The target is a MoaD/ThiS family protein from the TACK group of archaea. The binding site spans several of its strands and neighboring loops, with a helix at one edge.

Target sequence: MKKVIIRFVSVFAEKLGNERIVELDDNATLNDLIKLISRELEDVKTKGLIYVNYRFPEEGQFLNDGDVVLIMPLYAGG

The binder is a nanobody, which starts as: EVQLVESGGGLVQPGGSLRLSCAASGFRFSSYYSGWFRQAPGQEREFVAAIRSPFDWDDYSDSAEGRFTISRDNAKNTVYLQMNSLKPEDTGVYFCARIDGGPGGSPEFVWGQGTQVTVSS

In silico complex, binder last:
Amino acid sequence: MKKVIIRFVSVFAEKLGNERIVELDDNATLNDLIKLISRELEDVKTKGLIYVNYRFPEEGQFLNDGDVVLIMPLYAGG
Amino acid sequence: EVQLVESGGGLVQPGGSLRLSCAASGFRFSSYYSGWFRQAPGQEREFVAAIRSPFDWDDYSDSAEGRFTISRDNAKNTVYLQMNSLKPEDTGVYFCARIDGGPGGSPEFVWGQGTQVTVSS
Repeated sequence: MKKVIIRFVSVFAEKLGNERIVELDDNATLNDLIKLISRELEDVKTKGLIYVNYRFPEEGQFLNDGDVVLIMPLYAGG
Repeated sequence: EVQLVESGGGLVQPGGSLRLSCAASGFRFSSYYSGWFRQAPGQEREFVAAIRSPFDWDDYSDSAEGRFTISRDNAKNTVYLQMNSLKPEDTGVYFCARIDGGPGGSPEFVWGQGTQVTVSS
């Protein structure tokens, strides 16, 4: 099992909290993580961008223990 | 030097079509989020479309949905906006953007110079 930290920013943080620790299988990918929380993300009703360790994610990217997944709005509030 | 160069704008009649292109240098579109925004005179720049690869979706404003299609050609390092069924309210300067995230969680944009689209009878 791995522990991954999700950091939510702006409107995502307001609705979902600033941070969440998620335990995942050793072979989990970013898409697996997003599927787990997809309903909550849809409920925020805004467009989001996703980064892993503050970098643009690769297609099929695996997540490692201690990885930080940042979820932020596509539109900056200013 | 990072640069974005838009092209393909012009004058078109209502109901017509245009294809905008955005060629990048100094970075690869395959490694960033990217999109199109537009600005009419006296208005703020507004979102039109974004590619959110590697996820299996693209995103559109309400006004663009069903009429515009965003796409990317990685070999040419170019992003496109196919605009169909154009309306006078689509008139404006169209900007390509590279979209990046910073540690503070606010998106950072790199803009092109824009290409004018005019829809008029």

All structures and binding effects described here are computed, and none has been measured. Residues are numbered sequentially along each chain, not by an antibody scheme. Each step is compared with the working design, the best one so far.

## Step 1: D58T

Binder Asp58, in CDR2, has no stable contact with the target. Does D58T matter?

The substitution is predicted to impair binding and is dropped. The nanobody can no longer be placed reliably on the target. Direct contacts don't explain this, though Asp58 may support the loop's shape.

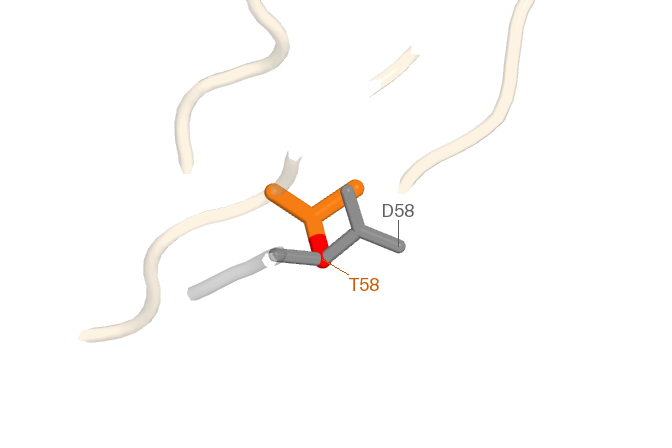
D58T, with the old side chain gray and the new one orange; target residues, blue in close-ups, are too distant to appear. Dashes in these pictures mark polar contacts in a single prediction; the text counts only contacts that most of the models share.

## Step 2: S31N

In CDR1, Ser31 grazes target Phe56. What does S31N do?

Predicted binding is essentially unchanged, so serine stays. Asn31 grazes the same ring, suggesting that either small polar residue suits this edge.

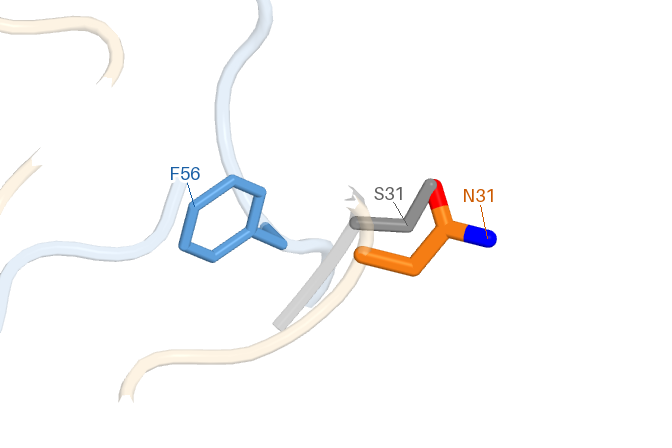
S31N beside target Phe56.

## Step 3: Y33W/P54S

CDR1 Tyr33 lies against target Leu49, Ile50, Tyr51 and Phe56 and hydrogen-bonds to the Ile50 backbone. CDR2 Pro54 rests on target Phe56 through Glu59. How does Y33W/P54S fare?

This variant is expected to be a weaker binder and is set aside. No dependable binding arrangement emerges. Tryptophan may crowd the site and serine may loosen the loop, but their effects cannot be separated.

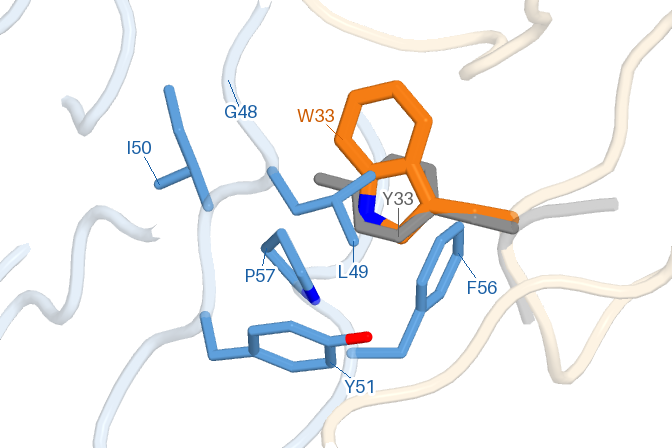
Y33W among target Leu49, Ile50, Tyr51 and Phe56.

## Step 4: Y33F

Y33F keeps the binder's aromatic ring but removes the hydroxyl that bonds to target Ile50. What follows?

Binding is predicted to suffer, and tyrosine stays. The complex again cannot be modelled with confidence, which suggests that the hydrogen bond helps position the nanobody.

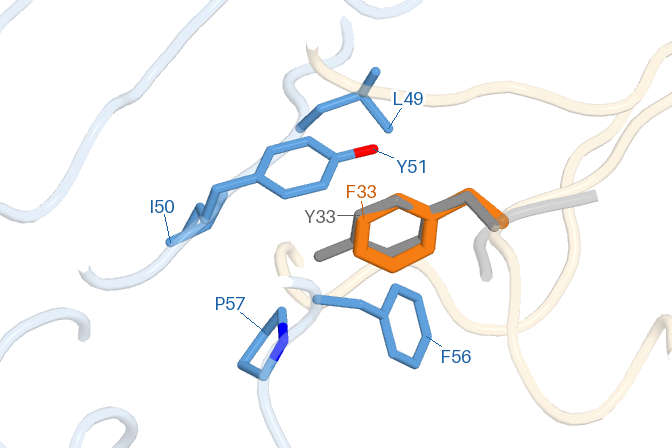
Y33F among target Leu49, Ile50, Tyr51 and Phe56.

## Step 5: G101L

CDR3 Gly101 hydrogen-bonds through its backbone to target Tyr51. What happens with G101L?

The substitution is predicted to improve binding and joins the working design. Leu101 keeps the bond and nestles against target Tyr51, Tyr54, Leu70 and Met72. It probably buries a hydrophobic patch that glycine leaves uncovered.

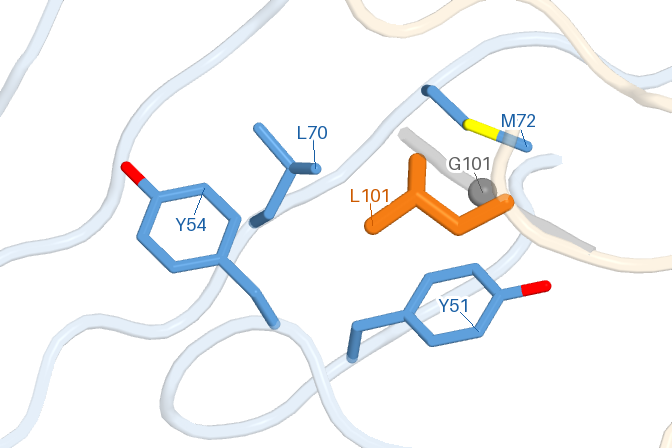
G101L with target Tyr51, Tyr54, Leu70 and Met72.

## Step 6: F55L

CDR2 Phe55 contacts target Leu30, Ile50 and Pro57. How does F55L compare?

The variant is expected to be a stronger binder and is carried forward. Of those partners, Leu55 retains only Ile50, while binder Phe109 gains contact with target Tyr75. The contacts offer no clear explanation, but a smaller side chain may let the nanobody settle more comfortably.

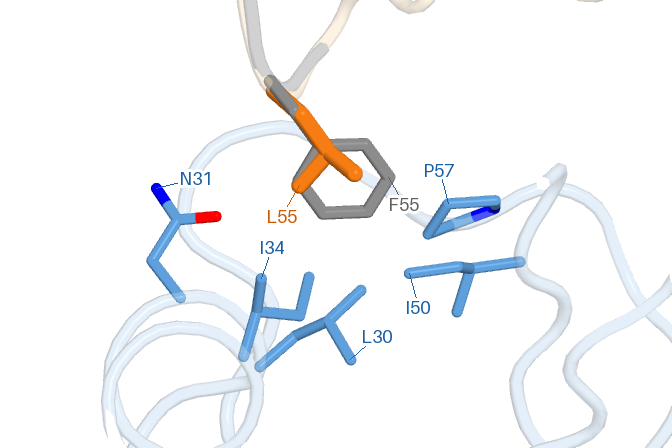
F55L near target Leu30, Ile50 and Pro57.

## Step 7: G105L

CDR3 Gly105 brushes target Val9 and Met72. What comes of G105L?

Predicted binding stays about level, and glycine remains. Leu105 does reach target Val9, Tyr54 and Leu70, but the added packing may be offset by lost loop flexibility.

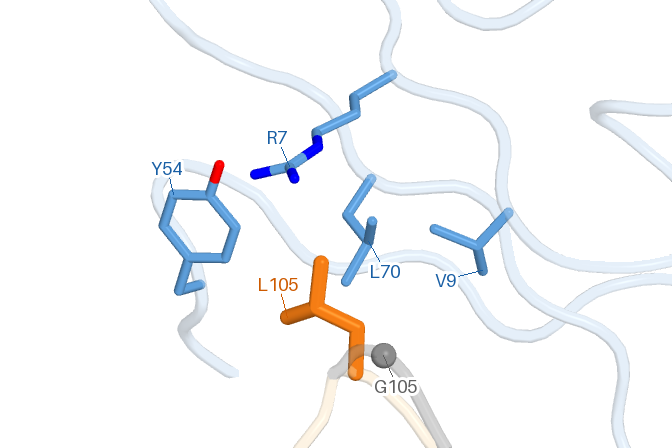
G105L with target Arg7, Val9, Tyr54 and Leu70.

## Step 8: S31N

Binder Ser31 still skims target Phe56. What does S31N do with Leu101 and Leu55 in the working design?

It makes no appreciable difference to predicted binding and is not kept. Asn31 remains peripheral, and binder Ile99 loses contact with target Leu74, apparently at little cost.

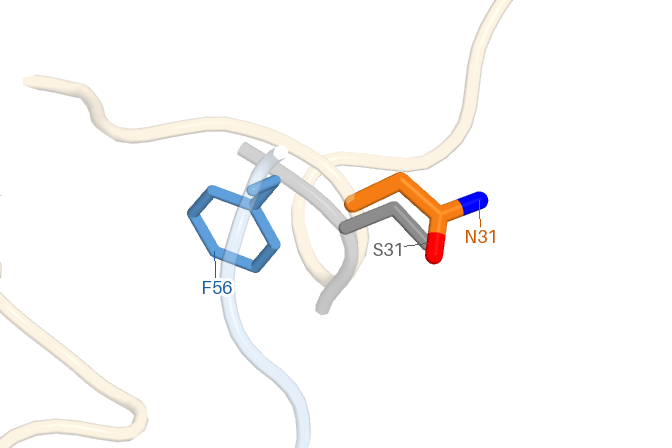
S31N next to target Phe56.

## Step 9: D58T

Binder Asp58 still lacks a consistent target partner. How does D58T fare in the present working design?

A weaker binder is expected, so aspartate stays. Thr58 finds no partner either, and binder Leu55 loses its packing against target Ile50. This fits an indirect effect on the shape of CDR2.

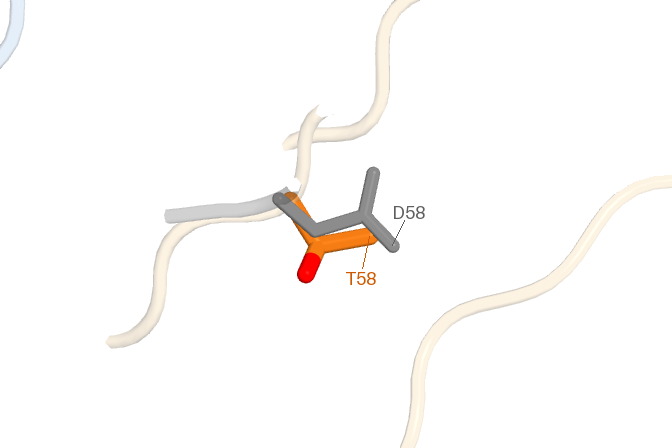
D58T, with no target residue near enough to draw.

## Step 10: S34M

CDR1 Ser34 makes no lasting target contact. What is the effect of S34M?

It is predicted to impair binding and is discarded. Met34 does not engage the target, although binder Arg52 gains contact with target Leu49. The contacts leave the result unexplained; extra bulk may disturb the nanobody beside Tyr33.

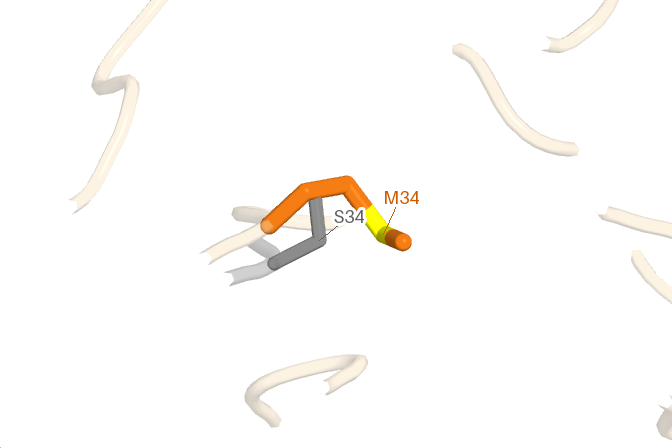
S34M, with no target residue within drawing range.

## Step 11: S30R/F109Y

CDR1 Ser30 lightly touches target Phe56, and CDR3 Phe109 leans on target Tyr75. What does S30R/F109Y bring?

The pair is predicted to improve binding, and both enter the working design. Arg30 remains marginal, while Tyr109 trades its packing for a hydrogen bond to the backbone of target Leu74. Binder Trp57 gains contact with target Lys47, and binder Asp59 replaces Ile99 against target Leu74. The new bond is a plausible cause, but neither substitution is tested alone.

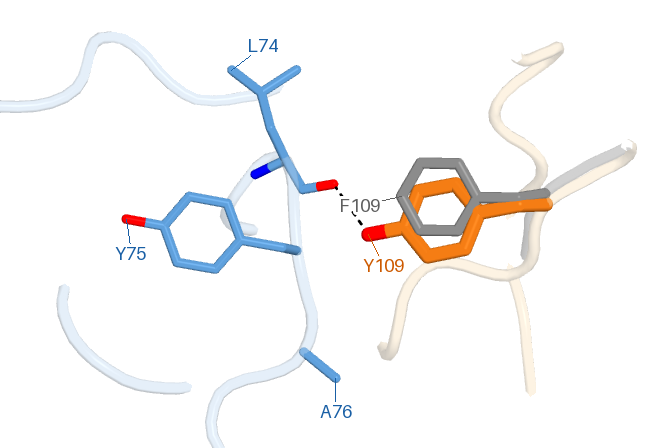
F109Y with target Leu74, Tyr75 and Ala76.

## Step 12: P54L

Binder Pro54 sits against target Phe56, Pro57, Glu58 and Glu59. What results from P54L?

The variant is expected to be a weaker binder, so proline stays. Leu54 only grazes target Asn31 and Pro57. Binder Arg52 picks up target Leu49, but it and Trp57 lose target Lys47, and binder Asp59 loses target Leu74. Proline's compact, rigid ring probably both fits this surface and organizes CDR2.

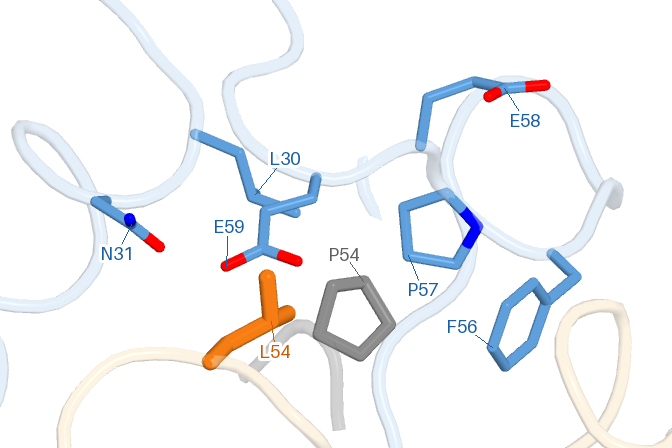
P54L near target Asn31 and Phe56 through Glu59.

## Step 13: S106G

CDR3 Ser106 just reaches target Met72. Does S106G change anything?

Predicted binding holds roughly steady, and serine is retained. Gly106 makes the same faint contact, and binder Arg52 gains target Leu49. The serine side chain seems to contribute little.

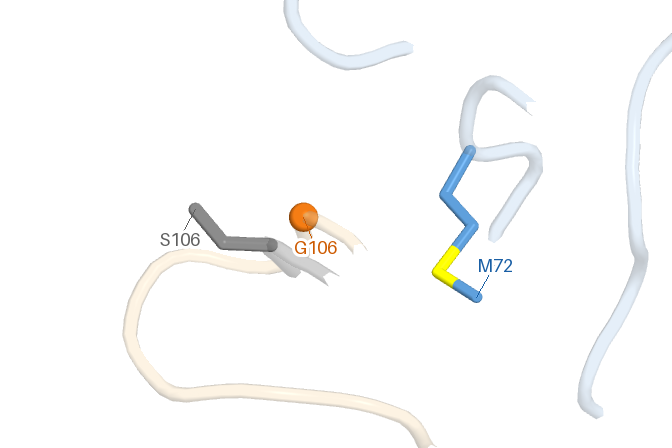
S106G beside target Met72.

## Step 14: S53D/G105L

CDR2 Ser53 brushes target Phe56, while binder Gly105 skims target Val9, Leu70 and Met72. How does S53D/G105L do?

Together they are predicted to impair binding, and neither is kept. Asp53 still brushes Phe56, and Leu105 meets target Val9, Tyr54 and Leu70. Binder Leu55 gains target Leu30, and binder Ile99 replaces Asp59 against target Leu74. Since G105L alone was neutral in an earlier design, suspicion falls on Asp53, whose charge may not suit an already acidic CDR2.

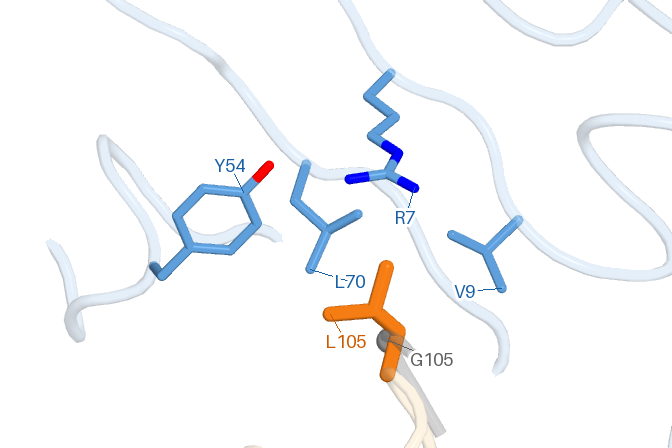
G105L near target Arg7, Val9, Tyr54 and Leu70.

## Step 15: S31N/Y33M

Binder Ser31 grazes target Phe56. Binder Tyr33 bonds to target Ile50 amid Leu49, Tyr51, Phe56 and Pro57. Where does S31N/Y33M lead?

A much weaker binder is expected, with no reliable placement on the target, and the pair is rejected. S31N alone has been neutral, so the likely cause is Met33, which lacks both ring and hydroxyl.

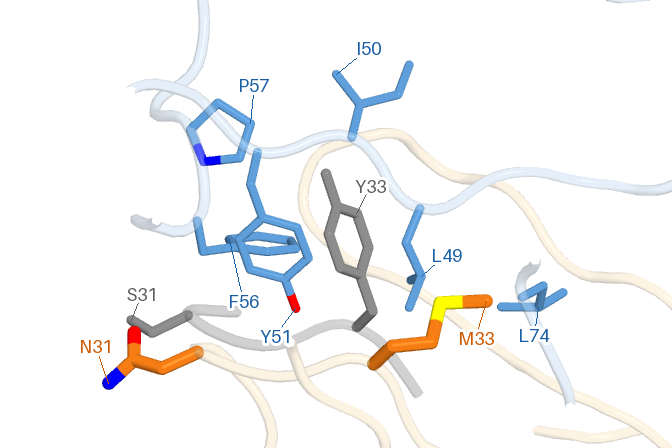
S31N/Y33M with target Leu49, Ile50, Tyr51 and Phe56.

## Step 16: R52E/Y109W

CDR2 Arg52 lies along target Lys47 and hydrogen-bonds to the backbone of target Gly48. Binder Tyr109 bonds to target Leu74. What about R52E/Y109W?

The pair is predicted to impair binding severely and is dropped. Glu52 has no stable partner, and Trp109 rests on target Tyr75 and Ala76 without the hydrogen bond. Binder Pro54 loses target Glu58 and Glu59, and binder Pro107 loses target Leu74. The lost bonds and reversed charge may all contribute.

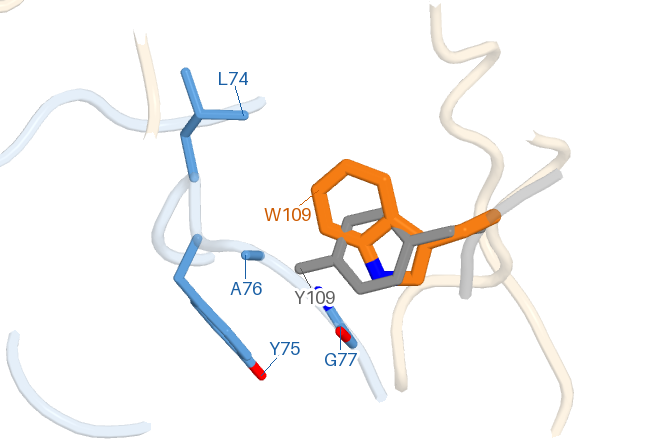
Y109W with target Leu74, Tyr75, Ala76 and Gly77.

## Step 17: R52S/S53E

Binder Arg52 engages target Lys47 and Gly48, while binder Ser53 skims target Phe56. How does R52S/S53E compare?

It is expected to be a far weaker binder, so the working design stands. Neither new residue holds a target contact. Binder Pro54 loses target Pro57 through Glu59, although binder Trp57 gains target Leu49. Removing arginine, adding negative charge, or both may unseat CDR2.

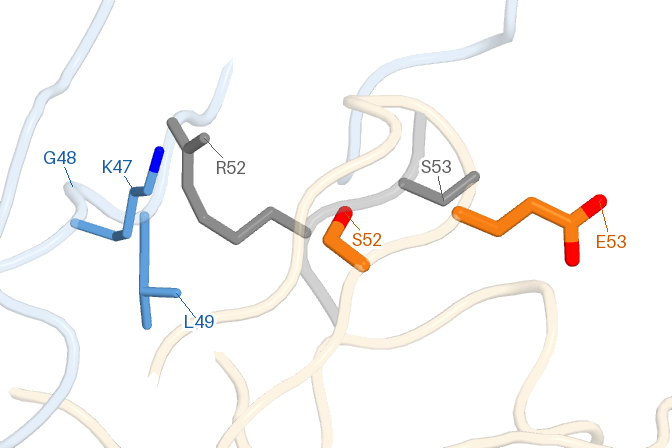
R52S/S53E near target Lys47, Gly48 and Leu49.

## What the predictions favor

The best design carries S30R/F55L/G101L/F109Y. It is expected to be a much stronger binder than the starting nanobody, though its interface is modelled with only moderate confidence.

Its sequence is: EVQLVESGGGLVQPGGSLRLSCAASGFRFRSYYSGWFRQAPGQEREFVAAIRSPLDWDDYSDSAEGRFTISRDNAKNTVYLQMNSLKPEDTGVYFCARIDLGPGGSPEYVWGQGTQVTVSS

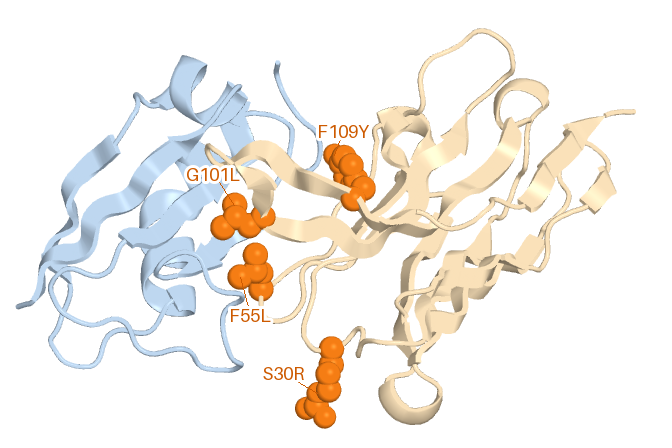
The final complex, with the target pale blue, the binder pale orange and the substituted side chains as orange spheres.

The predictions favor a binder that combines hydrogen bonds to the target's backbone with well-fitted hydrophobic packing. Binder Tyr33, Arg52 and Tyr109 bond to target Ile50, Gly48 and Leu74, respectively. The case for Tyr33 is clearest, since even phenylalanine falls short there, while positions 52 and 109 change only in paired substitutions.

For packing, they favor leucine at binder position 101, covering target Tyr51, Tyr54, Leu70 and Met72. In CDR2 they prefer a rigid proline at 54 and leucine over phenylalanine at 55. Binder Phe47 and Pro107 cover target Leu74 and Tyr75, and binder Trp57 and Asp59 engage target Lys47, though none of these positions is varied.

The predictions argue against replacing binder Asp58 with threonine or Ser34 with methionine, even though neither holds a target contact, and probably against acidic residues at binder positions 52 and 53. Extra contact alone, as with Leu105, does not ensure better predicted binding.